The target is a pentapeptide repeat-containing protein: MEKAPLSIKFPLSEQKGADYSDIDRIHLRKIAETSKVISPQEFQSILKNHQKFLKLDGGGGQWQTMNINGIILGIYLSKQSIPGQAILNNLQLDNLTLTGKFLPYANLVGILAENCDWNKVNLNHSLITDAMCQGTSFMGASCIGTDFSRSDLRRCSFRDANLKYADFENCNLEDADFTGARLEHARFPGAILKNVTY

The starting binder is a nanobody, numbered sequentially along its chain: QVKLEESGGGLVQAGGSLRLSCAASGRTSSIFIMGWFRQTPGKERELVAAILTSDGGTHYADSVKGRFTISRDNAKSTVYLQMNSLKPEDTAVYYCAATLRGSFLSYWGPGTQVTVSS

Backbone model:
Amino acid sequence: MEKAPLSIKFPLSEQKGADYSDIDRIHLRKIAETSKVISPQEFQSILKNHQKFLKLDGGGGQWQTMNINGIILGIYLSKQSIPGQAILNNLQLDNLTLTGKFLPYANLVGILAENCDWNKVNLNHSLITDAMCQGTSFMGASCIGTDFSRSDLRRCSFRDANLKYADFENCNLEDADFTGARLEHARFPGAILKNVTY
Amino acid sequence: QVKLEESGGGLVQAGGSLRLSCAASGRTSSIFIMGWFRQTPGKERELVAAILTSDGGTHYADSVKGRFTISRDNAKSTVYLQMNSLKPEDTAVYYCAATLRGSFLSYWGPGTQVTVSS
Repeated sequence: MEKAPLSIKFPLSEQKGADYSDIDRIHLRKIAETSKVISPQEFQSILKNHQKFLKLDGGGGQWQTMNINGIILGIYLSKQSIPGQAILNNLQLDNLTLTGKFLPYANLVGILAENCDWNKVNLNHSLITDAMCQGTSFMGASCIGTDFSRSDLRRCSFRDANLKYADFENCNLEDADFTGARLEHARFPGAILKNVTY
Repeated sequence: QVKLEESGGGLVQAGGSLRLSCAASGRTSSIFIMGWFRQTPGKERELVAAILTSDGGTHYADSVKGRFTISRDNAKSTVYLQMNSLKPEDTAVYYCAATLRGSFLSYWGPGTQVTVSS
């Protein structure tokens, strides 16, 4: 198997000194918005419905799928409701087991998931923006085309993760570990990259 | 938000060529994939061609392979569809679509009519 080369350069030229007002806003929003939890039973129901959404048998639209450069991509043709998509936004998820779960195209905006074990999770093409995920492990995860923008990802492990086309715009990645990660076409504008391993 | 605007449609004889353009404006740096769909009356929209904005990888519907070419302007958020060897069956409204990274919802242009006469 071929490991992606580390020839991809992080775009450090646009990084300024940390804008602590942005970090504070994410932190304050977390405090105000992410105290809600769901039960494991509710979570299992969400996963079931998400599977129906991905297979187009849950109603409300059609996927046009294609394979470009080994990446499976979908364009959703309906302009209306998104029945069955996993909507986990603004939830505290650290009481749930996401290790190995299959959650592509999911909405995880504004979640609280600190120090979680999310190893081998599939979050391809998902929204994980404005999230608080400090110390969470994504080891071996698949996050192709995933939008992490504006998230606190300090001390996260992305060891051996597939991060092709992922977006880390304005993330805090201080002390994050990308050893062995696939980073082709990943974006890092405005990200804090202090002490990143790769 | 992303706004899309198509141009270049029109009437052409079978065997002729047209070039469609789609200009994207707004939050264009987050665009992950752009493509062309077409729709005839009474039918669902169907994919014609798509391109990844980051590396230029492409996909074509079988019905247009070898006749249509999707491309993009590296300096602008504009994609093109070069349509050669046009057939009456290619008559449709052609829509540009764009999808942002991390999203499955597409932005759509208003469409441009292509009519291929026999």

All structures and binding effects here are computed predictions, not measurements.

S29I+S103D would impair predicted recognition of the target. True? True, and severely. In the starting binder, Ser29 in CDR1 has no steady contact, and Ser103 in CDR3 only grazes the target's Tyr105 and His125. The variant has no reliable pose, so its contacts cannot explain the loss. The start remains the working design.

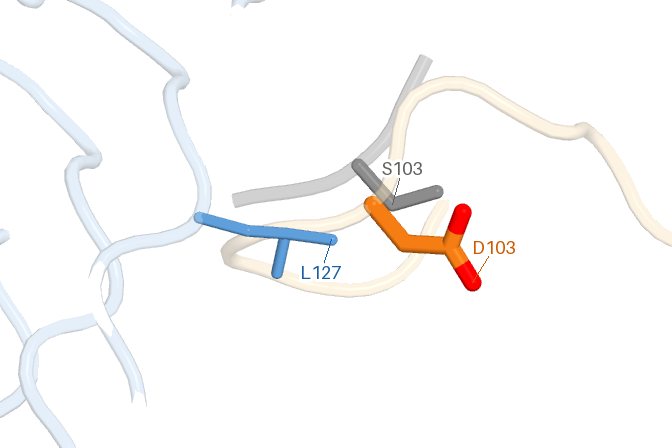
S103D, laid onto the earlier pose near target Leu127, with the old side chain gray, the new one orange and the target blue. In every panel, a dashed line is a polar contact in that particular model; a bond that most other predictions lack is treated as absent in the text.

What verdict would you give F32L for predicted binding? Neutral; binding is about flat. In CDR1, Phe32 rests against the target's Leu73, His125 and Tyr165. Leucine loses His125 but keeps the other two, suggesting that a smaller hydrophobic group suffices. The substitution is not kept.

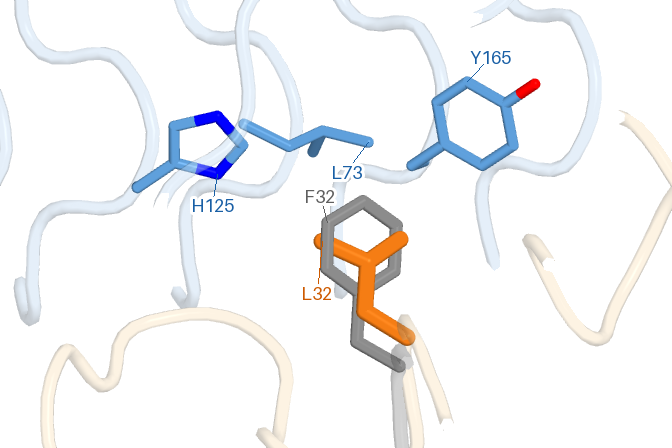
F32L with target Leu73, His125 and Tyr165.

Would S30K be expected to raise or lower binding? Raise it, most likely. Ser30 in CDR1 has no steady partner, whereas lysine forms salt bridges with the target's Asp147, Asp167 and Glu169 and a hydrogen bond to Ser149. Reaching this acidic cluster apparently outweighs the like charge of nearby target Arg187. S30K enters the working design.

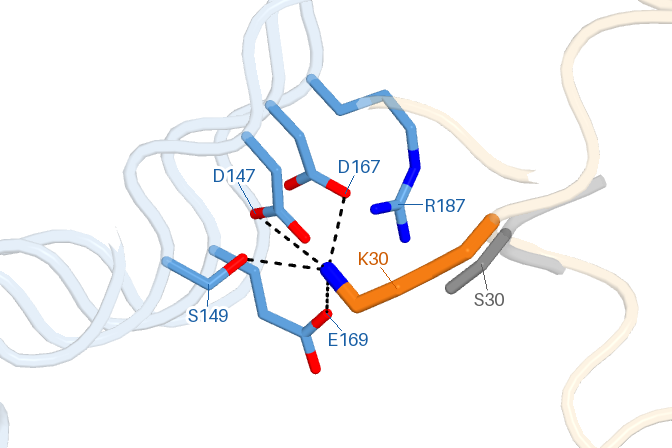
S30K with target Asp147, Ser149, Asp167, Glu169 and Arg187.

S29L+G57E would weaken modelled recognition. True? True, it weakens. Leu29, like serine, only brushes the target's Arg187. In CDR2, Glu57 presses against target Asn69, which glycine hardly reached, while the binder's Asp55 loses its hydrogen bond to that residue. The neighbouring acids may compete, though neither substitution is tested alone. Both are dropped.

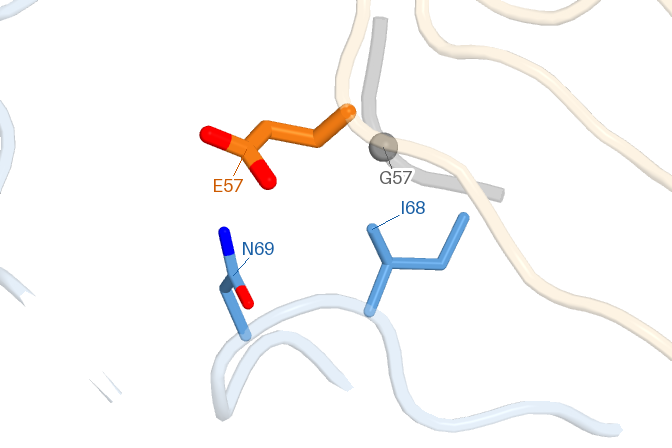
G57E with target Ile68 and Asn69.

How would you judge F32T+T99Y for predicted binding? Very unfavourable; binding falls sharply, and the pair is discarded. Threonine replaces the binder ring lying against target Leu73, His125 and Tyr165, while tyrosine adds bulk where Thr99 of CDR3 just reaches target Ile75. Lost packing or crowding could be responsible, but no dependable pose emerges to tell.

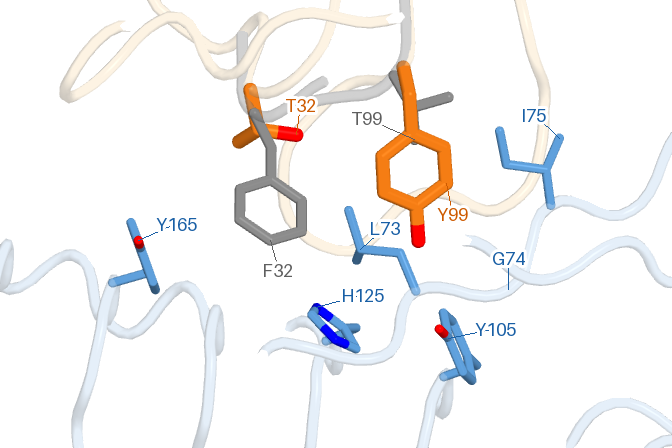
F32T+T99Y with target Leu73, Ile75, His125 and Tyr165.

Relative to the working design, should A50F+G57F+F104Y raise or lower modelled binding? Lower it, by a wide margin. In CDR2, Phe50 reaches the target's Met66, Leu73 and Ile75, and Phe57 covers Ile68, where both small predecessors made little contact. In CDR3, Tyr104 keeps most of phenylalanine's largely aromatic surroundings and hydrogen-bonds to the backbone of target Ile82. The binder's His59 loses Ile68, so the new rings may crowd the interface, but the contacts single out no cause. None is kept.

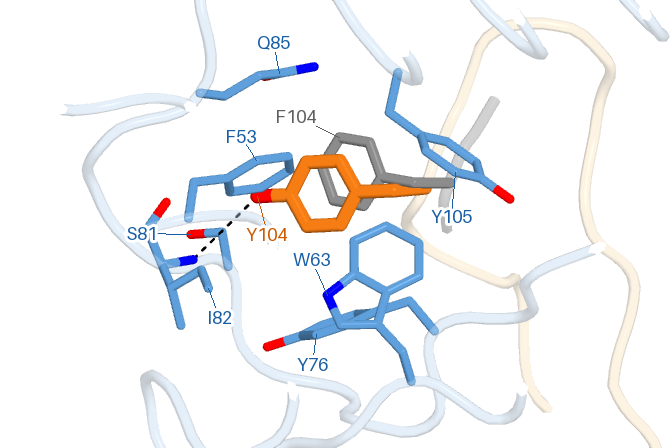
F104Y with target Phe53, Trp63, Tyr76, Ile82, Gln85 and Tyr105.

S54G+D55G would impair predicted recognition. True? Not true; recognition holds about steady. Both original CDR2 residues lie against the target's Tyr165 and His185, and Asp55 hydrogen-bonds to Asn69 and Tyr165. In the variant, the backbones of binder Gly54, Gly55 and Gly56 bond to His185, Tyr165 and Asn69 respectively, plausibly compensating. The working design stays as it is.

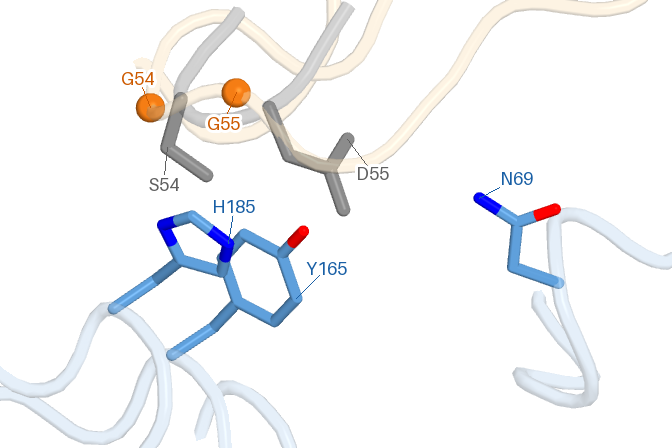
S54G+D55G with target Asn69, Tyr165 and His185.

What is your verdict on S106L for computed binding? Unfavourable; binding goes down. Ser106 in CDR3 skims the target's Ile75 and Tyr76. Leucine settles against Ile75, but framework Leu47 loses target Gln64 and the binder's Lys30 comes near the like-charged target Arg150. A small shift in the pose may cost more than the new contact earns. Serine stays.

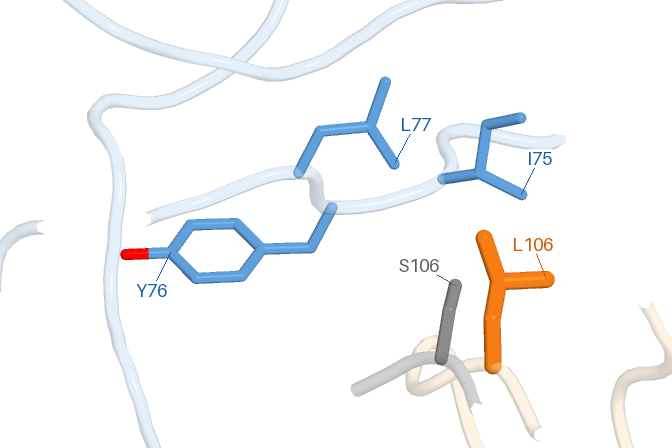
S106L with target Ile75, Tyr76 and Leu77.

Is K30R+S103D expected to raise or lower binding? Lower it, most likely. Arg30 keeps only the salt bridge to target Asp147, although the binder's Arg101 gains one to Asp167. Asp103, like serine, makes little contact. Lysine may fit the acidic cluster better, but Asp103 has now appeared in two losing variants and could share the blame. Neither is retained.

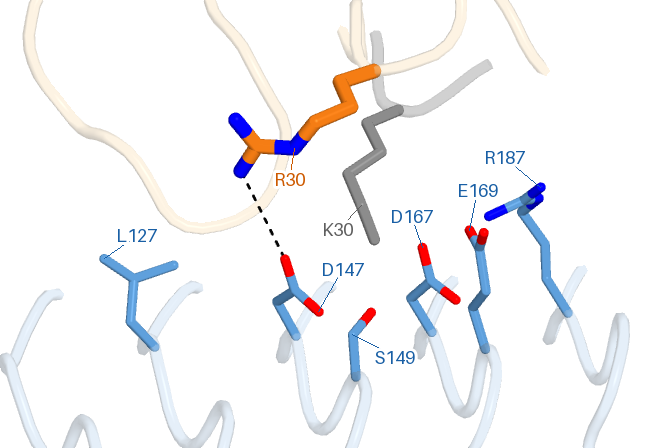
K30R with target Asp147, Ser149, Asp167 and Glu169.

S54A+S106P would weaken modelled recognition. True? Not true; recognition improves. Ala54 preserves serine's packing on the target's Tyr165 and His185. Pro106 turns a glancing touch on target Ile75 into firm contact, and the binder's Phe104 and Leu105 both gain target Ile82. Since leucine also reached Ile75 yet did worse, proline may help by stiffening CDR3, though its share is not isolated. Both are carried forward.

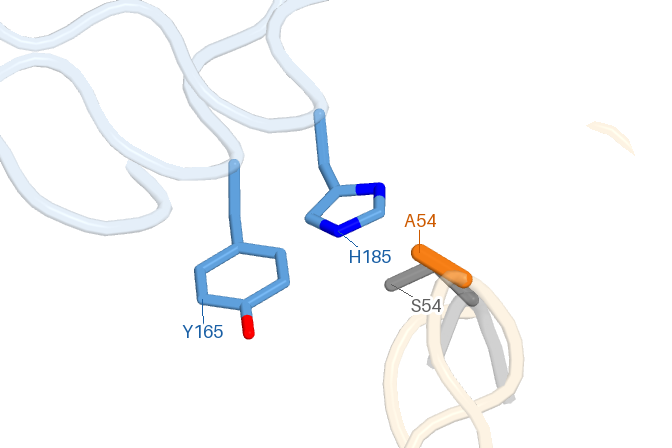
S54A with target Tyr165 and His185.

How do you rate D55L+P106I for predicted binding? Very unfavourable; binding drops steeply. Leu55 forfeits aspartate's hydrogen bonds to target Asn69 and Tyr165, along with most of its packing. Ile106 adds target Leu77 to Ile75, but the binder's Phe104 loses its backbone bond to target Tyr76, and framework Phe37 and Leu47 lose target Gln64. Either loop could account for the fall, and the pair is set aside.

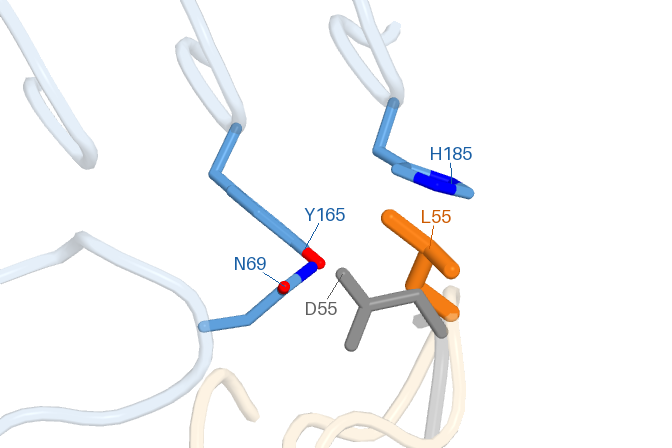
D55L with target Asn69, Tyr165 and His185.

Would F32L+L100D+S103A raise or lower computed binding? Raise it, most likely. Leu32 again keeps the target's Leu73 and Tyr165 without His125. Position 100 in CDR3 has no steady contact before or after, and Ala103 stays as peripheral as serine. The contacts do not explain the gain, though F32L's earlier neutrality suggests the CDR3 changes contribute. All three join the working design.

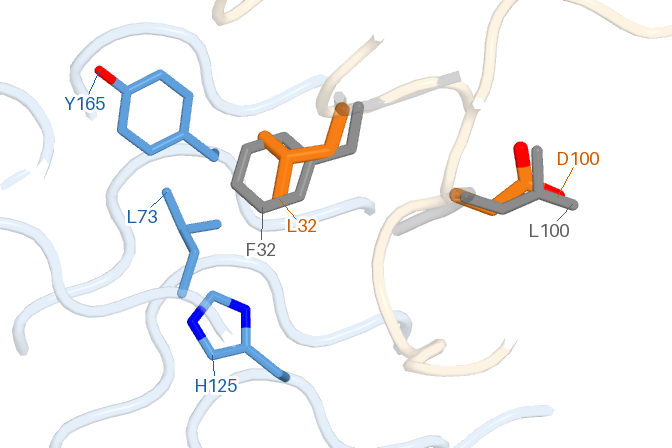
F32L+L100D with target Leu73, His125 and Tyr165.

L32V+D55H+G102F would impair predicted recognition. True? True, and heavily, so none is adopted. Valine shortens the binder side chain resting on target Leu73 and Tyr165, and histidine replaces the aspartate bonded to Tyr165. Gly102 in CDR3 pairs backbone to backbone with target Gly145, an approach that may leave no room for a ring. Without a trustworthy pose, the cause remains open.

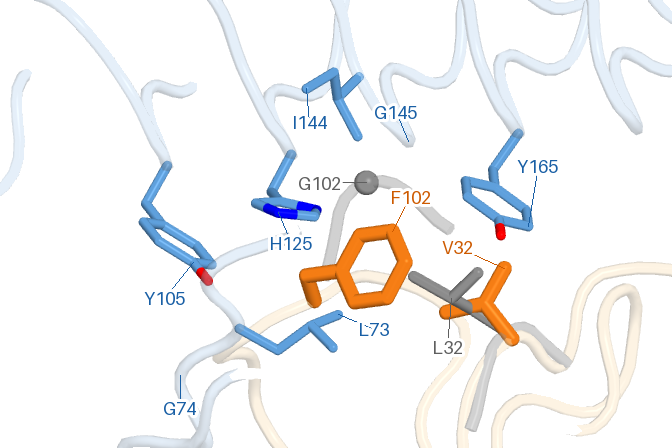
L32V+G102F, laid onto the earlier pose, with target Leu73, Gly145 and Tyr165.

What verdict does T99S+R101G+G102P deserve for modelled binding? Strongly unfavourable; binding plunges. The binder's Thr99 makes little contact, but Arg101 lies against target Asp167 and Arg187 and hydrogen-bonds to the backbones of Tyr165 and His185. Glycine removes that side chain, while Pro102 lacks an amide hydrogen and may disrupt the pairing with target Gly145. No credible pose is available to check this, and all three are dropped.

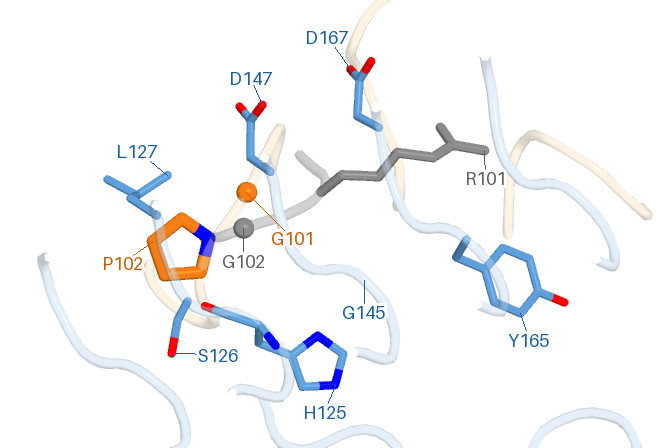
R101G+G102P with target Gly145, Tyr165 and Asp167.

Would you expect A54H+T99L to raise or lower binding? Lower it, most likely. His54 keeps the target's His185 but loses alanine's contact with Tyr165, and the binder's Asp55 stops packing there too. Leu99 remains marginal, near target Gly74 and Ile75. Bulk at position 54 may push CDR2 off the tyrosine. The working design is unchanged.

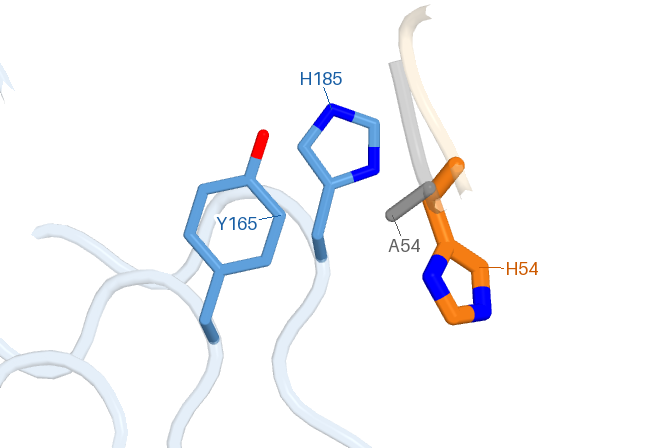
A54H with target Tyr165 and His185.

S29R+K30Q would weaken predicted recognition. True? True, it declines. Arg29 gains a salt bridge to the target's Glu169, but gives up the hydrogen bonds Ser29 now makes to Arg187 and puts a like charge beside it. Neutral Gln30 loses all of lysine's salt bridges. Moving the charge along CDR1 seems a poor trade, and it is not kept.

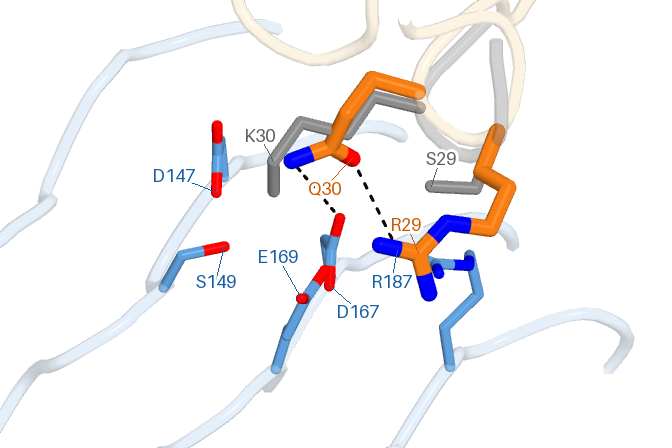
S29R+K30Q with target Asp147, Asp167, Glu169 and Arg187.

How would you judge R101L for computed binding? Unfavourable; binding goes down. Leucine lies against the target's Gly145, Asp147 and Asp167 and removes a like charge near Arg187. However, it loses arginine's bonds to the backbones of target Tyr165 and His185, and the binder's Ser29 lets go of Arg187. This polar patch appears to prefer hydrogen-bond donors, so Arg101 stays.

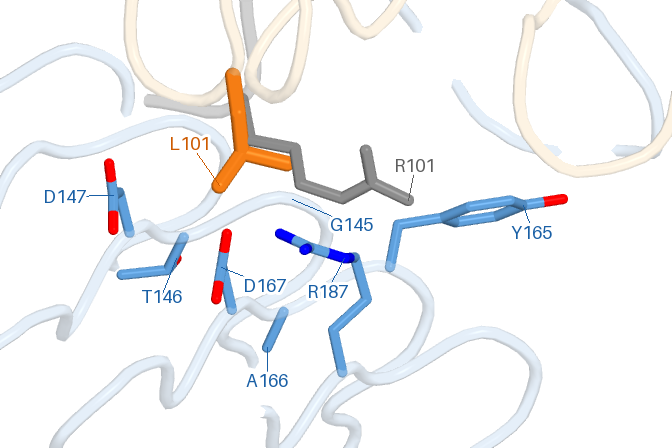
R101L with target Gly145, Asp147, Tyr165, Asp167 and Arg187.

Should K30N+A54N+T58Y raise or lower predicted binding? Lower it, and greatly. Asn30 swaps lysine's salt bridges for a hydrogen bond to target Asp147. Asn54, like histidine before it, loses target Tyr165, as does the packing of binder Asp55. Tyr58 in CDR2 only grazes target Ile68, as threonine did. Lost charge pairing and looser CDR2 packing probably combine, and none is carried forward.

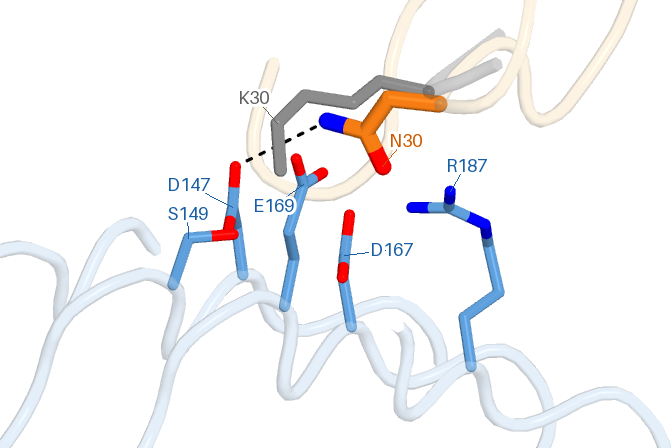
K30N with target Asp147, Ser149, Asp167 and Glu169.

The best design overall carries S30K+F32L+S54A+L100D+S103A+S106P and is predicted to bind far better than the start: QVKLEESGGGLVQAGGSLRLSCAASGRTSKILIMGWFRQTPGKERELVAAILTADGGTHYADSVKGRFTISRDNAKSTVYLQMNSLKPEDTAVYYCAATDRGAFLPYWGPGTQVTVSS

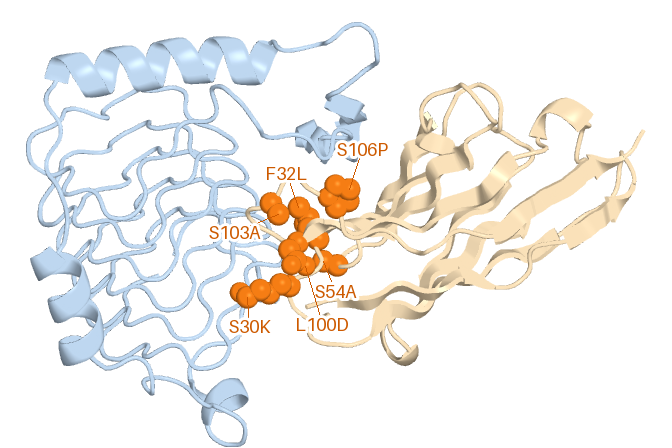
The final complex, with the target pale blue, the binder pale orange and side chains that differ from the start as orange spheres.

Against this target, the predictions favor lysine at binder position 30, facing the target's Asp147, Asp167 and Glu169, supported by hydrogen bonds from binder Ser29 and Arg101. They favor leucine or phenylalanine at 32 against target Leu73 and Tyr165, and a small residue at 54 beside a position 55 that can hydrogen-bond to Tyr165. In CDR3, the best design keeps Gly102 paired with target Gly145, Phe104 among target Phe53, Trp63, Tyr76 and Tyr105, and Pro106 on target Ile75. Framework Phe37, Leu47 and Trp108 extend the interface across target Gln64, Met66 and Leu77.

The predictions disfavor leucine at binder positions 101 and 106. With less certainty, because these changes came in groups, they also argue against replacing Lys30 or Gly102, enlarging 54 or 57, and putting aspartate at 103. Added hydrophobic contact often fails to improve modelled binding, particularly when existing contacts are lost along the way.